# Reshaping a minibinder against a microsomal glutathione S-transferase 2-like protein

A phenylalanine projected from a long, mostly nonpolar helix of the target, within reach of both helices of a 76-residue minibinder. The target was the microsomal glutathione S-transferase 2-like protein from Pteriomorphia. Nothing here was measured in an experiment: all structures and effects on binding were predicted by computation.

Target sequence: MPVELKDIALLGGVSVAHAWQLGKFARRVGAARGKFKVKYPAISGNEEFERYYRAQMNSLEFFPIFSTSLWMSGLFFHQVPAAIAGVVYIYARNRYFNGYIVSVEDRLPGFKLGVRCIMAMFGMFLLGAGHLAVETFAGINIREQYLQQYLKF

Starting binder: DDDDDDEEEEFQEKFHRMMQKMQFQFQKLFILLVALKKSSDDGGDPGTRKKLLKLFFKLFFEALKSLFKVMFFFDN

This is the structural model for those sequences.
């Protein structure tokens, strides 16, 4: 059956929301340059600014993993639980950023939650892929049984 | 031993390597799923489809094991 827009609308919405979140992080890092007197193109020399910069960069580094797990889990399993995990991930990344700018240790609760969201989405993909593999095997068997029953070639 | 110096940086590097391994496993599973689907649709050799299915589930359980390792990585 073809994929309809209603079946992926939540995944799209979460994707746009996360892209906006990443833009917000970039703007917060830009504002931090003024606050901590860190001129372009420097990325070091002030430890507080470095935490802002690292919080943004880690979030960008995880974007491909998040995006892939969101869409694979949503398409191969179900868009609703995948989108829920995606929304929790957006919350987790906001907590990660806000924690990291306070201290290195305070980044961990948001980071841990974000990883668990990604693992949940990976698990959803595994279930969907396993189901598809079994369906393919059963479909092959059904077609062969039908041909043998109705056709004597 | 040197376990105290291993802590924060080695811990994060190990986590990153575990995530990279899982990404590779999932990429392989996706490619194999596509190959299995094409073999089924094109009426390919039944022996080949059986081999592909066996390989798929072998990798499936390896990926599942990796997933549980990462899920519980922060608990110990």
């Amino acid at each position: 059956m073809p994929v309809e827009l209603k079946d992926i609308a939540l995944l799209g919405g979460v994707s746009v929301a996360h892209a906006w979140q990443l833009g917000k992080f970039a703007r917060r890092v830009g504002a931090a340059r003024g606050k901590f007197k860190v001129k372009y193109p420097a990325i070091s020399g002030n430890e507080e600014f470095e935490r802002y910069y690292r919080a943004q960069m880690n979030s960008l580094e995880f974007f491909p993993i998040f995006s892939t797990s969101l869409w694979m889990s949503g398409l191969f399993f179900h868009q609703v639980p995948a989108a829920i995990a995606g929304v929790v991930y957006i919350y987790a990344r906001n907590r990660y950023f806000n924690g990291y700018i306070v201290s290195v240790e305070d980044r961990l609760p948001g980071f841990k939650l974000g990883v668990r969201c990604i693992m949940a989405m990976f698990g959803m993909f595994l279930l969907g892929a396993g189901h598809l593999a079994v369906e393919t095997f059963a479909g092959i068997n059904i077609r062969e049984q039908y041909l043998q029953q109705y056709l004597k070639f | 031993d040197d376990d105290d110096d291993d802590e924060e940086e080695e811990f994060q590097e190990k986590f990153h390597r575990m995530m990279q391994k899982m990404q590779f496993q999932f990429q392989k599973l996706f490619i194999l799923l596509v190959a299995l689907k094409k073999s089924s649709d094109d009426g390919g050799d039944p022996g080949t489809r059986k081999k592909l299915l066996k390989l798929f589930f072998k990798l499936f359980f390896e990926a599942l094991k990796s997933l549980f390792k990462v899920m519980f990585f922060f608990d110990n």

That phenylalanine, target Phe122, met Met22 and Phe26 from binder helix 1 and Leu67 from helix 2. Each trial mutated the working design, meaning the best binder so far.

## Trial 1: Phe15Leu/Met19Gln/Arg49Gln/Leu67Phe

These mutations together were predicted to be neutral and were not kept. In helix 1, Leu15 retained target Val115 but lost Phe62 and Phe111, while Gln19 traded target Ile65 and Met119 for Phe122. In helix 2, Gln49 added a hydrogen bond to target Arg143, and Phe67 spread beyond target Phe122 to Met119, Gly123 and Leu126. Gains and losses may have cancelled.

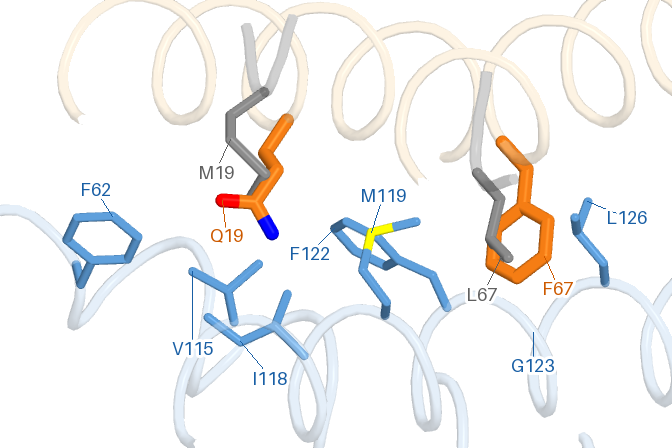
Leu67Phe and Met19Gln near target Met119 and Phe122, with old side chains gray, new ones orange and target residues blue. These views use one predicted model apiece and draw its polar contacts as dashes; the text follows the consensus of the predictions, so the two can differ.

## Trial 2: Leu53Phe

Leu53Phe ranked better and entered the working design. In helix 2, leucine had touched target Ala133 and Phe137, whereas the new ring packed only against Phe137. Pairing aromatic rings may have given a better fit despite the lost contact.

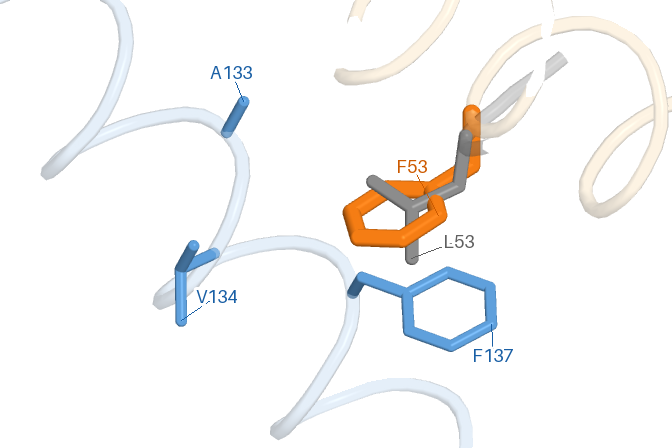
Leu53Phe beside target Ala133, Val134 and Phe137.

## Trial 3: Phe30Tyr

Phe30Tyr left the ranking essentially unchanged and was dropped. This helix 1 ring had rested against target Met72 and Phe76. Tyrosine kept only Phe76, and its hydroxyl found no hydrogen-bond partner on the target.

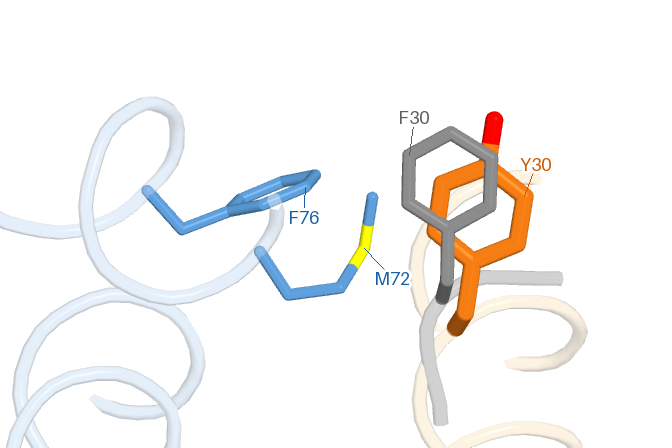
Phe30Tyr beside target Met72 and Phe76.

## Trial 4: Leu67Tyr

Leu67Tyr was predicted to be neutral, so leucine stayed. Tyrosine kept the contact with target Phe122, added Met119, Gly123 and Leu126, and hydrogen-bonded to the Met119 backbone. The contacts did not explain why this wider coverage brought no benefit.

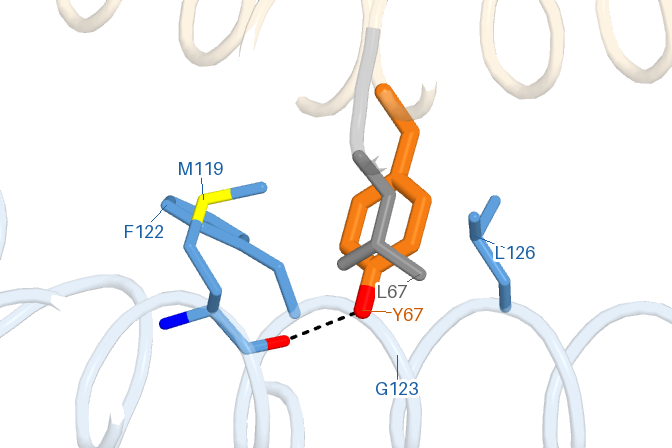
Leu67Tyr with target Met119, Phe122, Gly123 and Leu126.

## Trial 5: Phe11Leu/His16Tyr/Leu29Ser/Lys50Gln

This combination ranked far worse and was discarded. The original residues had only grazed the target: in helix 1, Phe11 at target Phe111, His16 at target Glu61 and Ile65, and Leu29 at target Phe125 and Leu126; in helix 2, Lys50 at target Phe137. The mutant could not be placed reliably on the target, so its contacts were unknown, and no single mutation could be blamed.

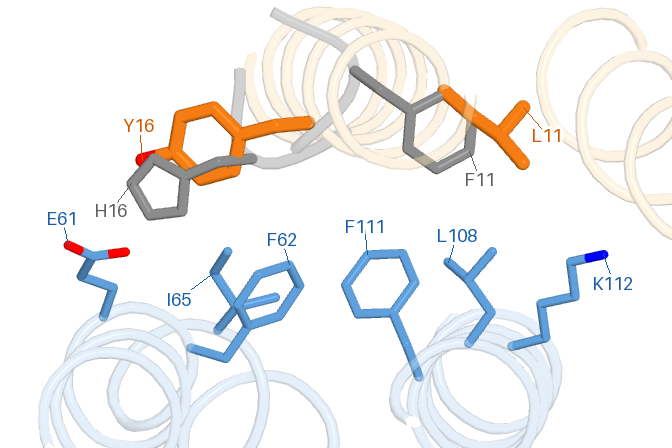
His16Tyr and Phe11Leu with target Glu61, Ile65 and Phe111.

## Trial 6: Phe60Leu

Phe60Leu was predicted to impair binding and was rejected. The helix 2 ring had covered target Leu126 and Gly130, but leucine reached only Leu126, and some helix 1 packing also disappeared. Glycine leaves a hollow on a helix surface, which the larger ring probably filled better.

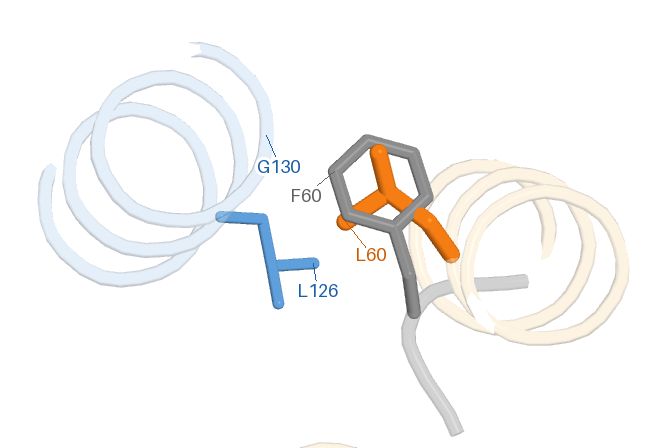
Phe60Leu opposite target Leu126 and Gly130.

## Trial 7: Met22Ser

With Met22Ser the design ranked worse, so methionine remained. It had packed against target Met119 and Phe122, whereas serine made no lasting contact. A short polar side chain was presumably unable to cover this greasy patch.

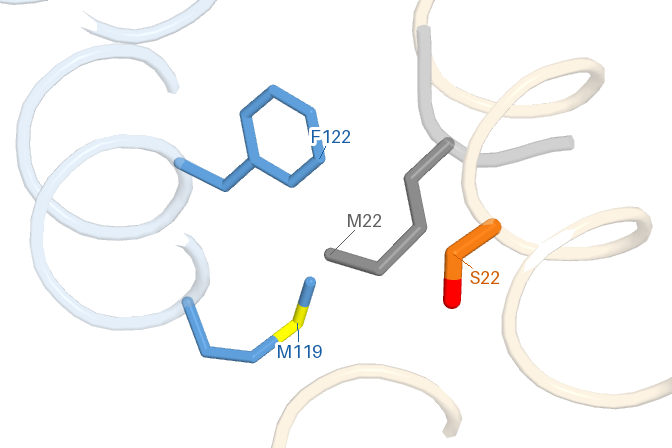
Met22Ser near target Met119 and Phe122.

## Trial 8: Phe11Val/His16Phe/Lys37Asn/Pro46Val

The set was predicted to be deleterious and was not adopted. In helix 1, Val11 lost the faint contact with target Phe111, although Phe16 packed against target Phe62 and Ile65, and Asn37 hydrogen-bonded to target Thr136. In helix 2, Val46 merely brushed target Glu144, as proline had. Binder positions 11 and 16 had also changed in trial 5, making them suspects, but neither was tested alone.

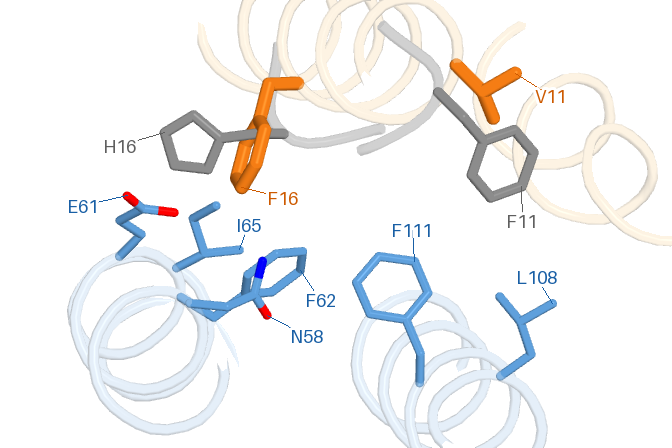
His16Phe and Phe11Val with target Phe62, Ile65 and Phe111.

## Trial 9: Phe26Trp

Phe26Trp ranked about level with the working design and was set aside. Phenylalanine lay among target Thr68, Met72, Phe122 and Phe125; tryptophan kept these and added Ser69. The site apparently had room for a larger ring without rewarding it.

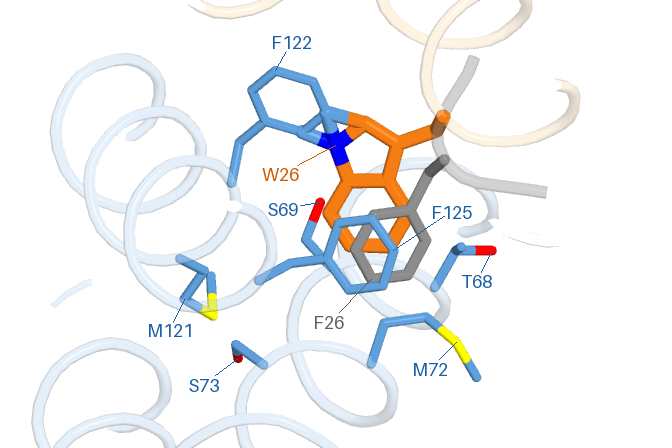
Phe26Trp among target Thr68, Ser69, Met72, Phe122 and Phe125.

## Trial 10: Phe74Val

Phe74Val was predicted to improve binding and was carried forward. Near the end of helix 2, valine retained target Lys112 and Val115 while giving up Phe111. A compact side chain may have sat more comfortably there, though the contacts alone did not account for the gain.

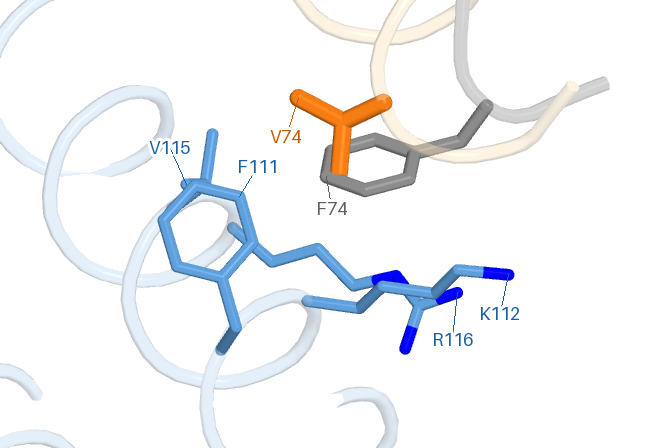
Phe74Val beside target Phe111, Lys112, Val115 and Arg116.

## Trial 11: Phe57Val

The predicted effect of Phe57Val was neutral, and the working design stood. The helix 2 ring had contacted target Gly130, Ala133 and Val134, while valine had no steady partner. Binder Leu36 regained target Thr136, perhaps offsetting the loss.

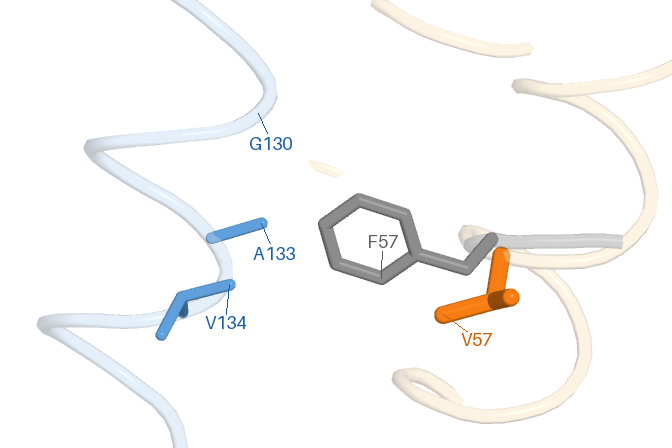
Phe57Val near target Gly130, Ala133 and Val134.

## Trial 12: Phe26Leu

Phe26Leu was predicted to be beneficial and joined the working design. Just before this change, the ring touched target Phe122, Phe125 and Leu126. Leucine gave up Leu126 and reached target Thr68 and Met72. Farther along helix 1, binder Phe11 gained packing against target Leu108, and binder Gln12 gained hydrogen bonds to target Tyr96 and Arg107. Since the rings in trial 9 had also reached Thr68 and Met72, the benefit may have come from how the whole helix settled.

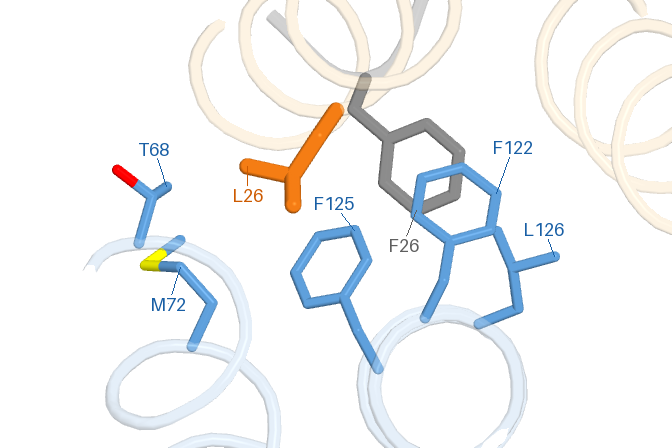
Phe26Leu among target Thr68, Met72, Phe122, Phe125 and Leu126.

## Trial 13: Leu33Glu

Leu33Glu made little difference to the ranking and was not retained. From helix 1, glutamate kept leucine's contacts with target Phe76, Ala129, Leu132 and Ala133, adding a hydrogen bond to the Ala133 backbone. Its methylene groups may have stood in for leucine, with the new bond offsetting the cost of a charge in nonpolar surroundings.

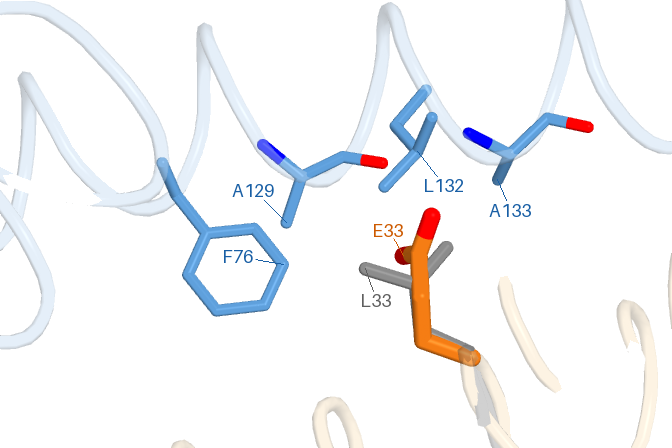
Leu33Glu with target Phe76, Ala129, Leu132 and Ala133.

## Trial 14: Leu26Arg

Leu26Arg ranked about the same, leaving leucine in place. Arginine preserved leucine's packing partners and hydrogen-bonded to target Thr68 and Ser69. Meanwhile, binder Phe11 lost target Leu108 and Phe111, and binder Gln12 lost its bond to target Tyr96. Local gains may have been paid for at a distance.

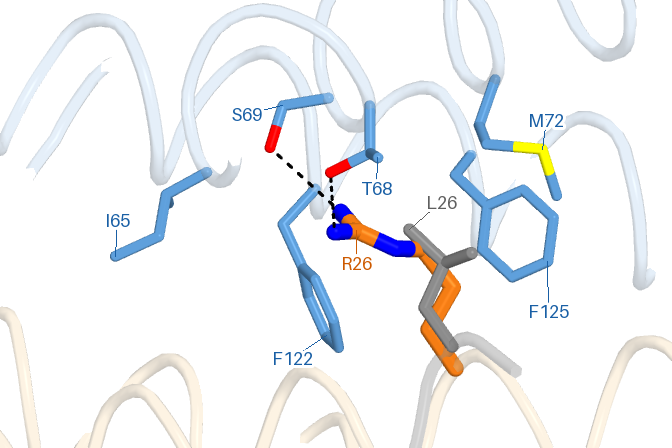
Leu26Arg among target Thr68, Ser69, Met72, Phe122 and Phe125.

## Trial 15: Gln12Glu/Gln20Leu/Ser40Lys/Arg49Gln

Together these mutations ranked better, and all were kept. Binder Glu12 held the hydrogen bond to target Tyr96 and turned the one to Arg107 into a salt bridge. Also in helix 1, glancing contacts became firmer: Leu20 packed against target Ile65, and Lys40 against target Thr136 and Ile140, though close to the like-charged Arg143. Binder Gln49 exchanged a hydrogen bond to the target Phe137 backbone for packing against Ile140. Charge pairing and added nonpolar contact were both plausible causes, but no mutation was isolated.

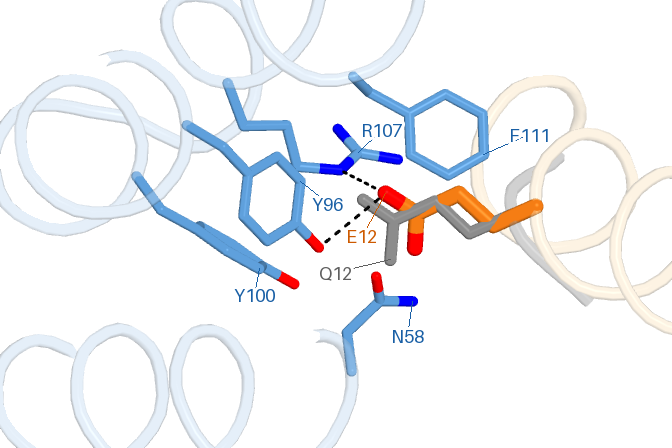
Gln12Glu near target Tyr96, Arg107 and Phe111.

## Trial 16: Gln23Leu

Gln23Leu was predicted neither to improve nor to impair binding and was left out. In helix 1, leucine kept target Ile65 and Thr68 and gained Phe122, but lost glutamine's hydrogen bond to target Ser69. Some neighboring packing also lapsed, so the trade appeared even.

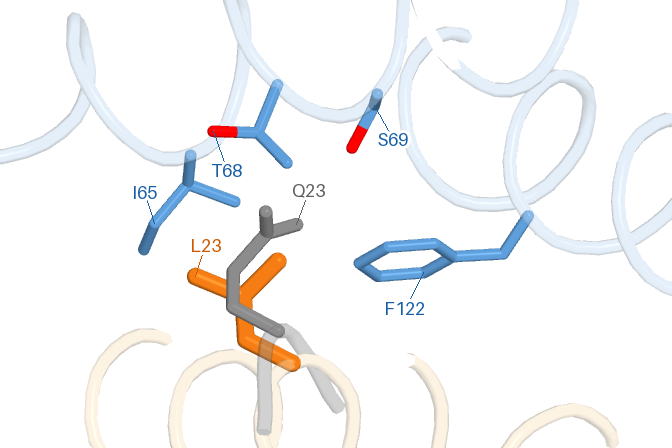
Gln23Leu beside target Ile65, Thr68, Ser69 and Phe122.

## The resulting design

The best design came from trial 15 and ranked far better than the start. It carried Gln12Glu/Gln20Leu/Phe26Leu/Ser40Lys/Arg49Gln/Leu53Phe/Phe74Val, and its interface was predicted with confidence.

Final binder: DDDDDDEEEEFEEKFHRMMLKMQFQLQKLFILLVALKKSKDDGGDPGTQKKLFKLFFKLFFEALKSLFKVMFFVDN

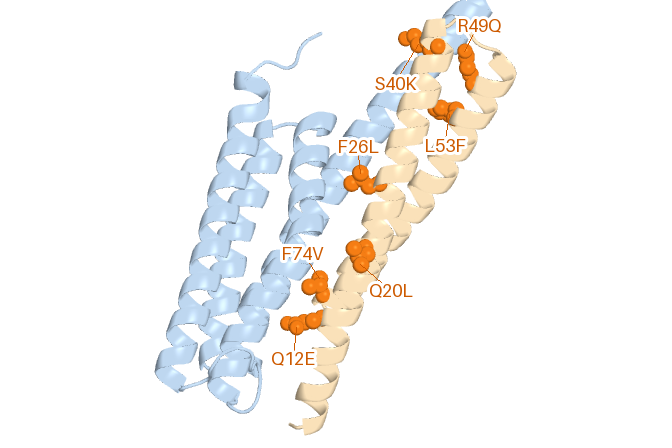
The whole final complex, with the target pale blue, the binder pale orange and side chains that differ from the start as orange spheres.

## What the target wanted from a binder

The predictions favored two helices covering the target's nonpolar stripe from Phe111 to Phe137. The clearest needs were a long nonpolar side chain at binder position 22, against target Met119 and Phe122, and phenylalanine at binder position 60, over target Leu126 and Gly130. The preferred size depended on location: on the binder, phenylalanine outranked leucine at 53, yet leucine at 26 and valine at 74 outranked phenylalanine.

Around this core, binder Glu12 facing target Arg107 was favored as part of a group with binder Leu20, Lys40 and Gln49. The predictions argued against shrinking binder Met22 or Phe60 and, less certainly, against replacing binder Phe11 and His16 together. They gave no reward for larger rings at binder positions 26 and 67, or for hydrogen bonds added at 26, 33 and 67 within largely nonpolar patches.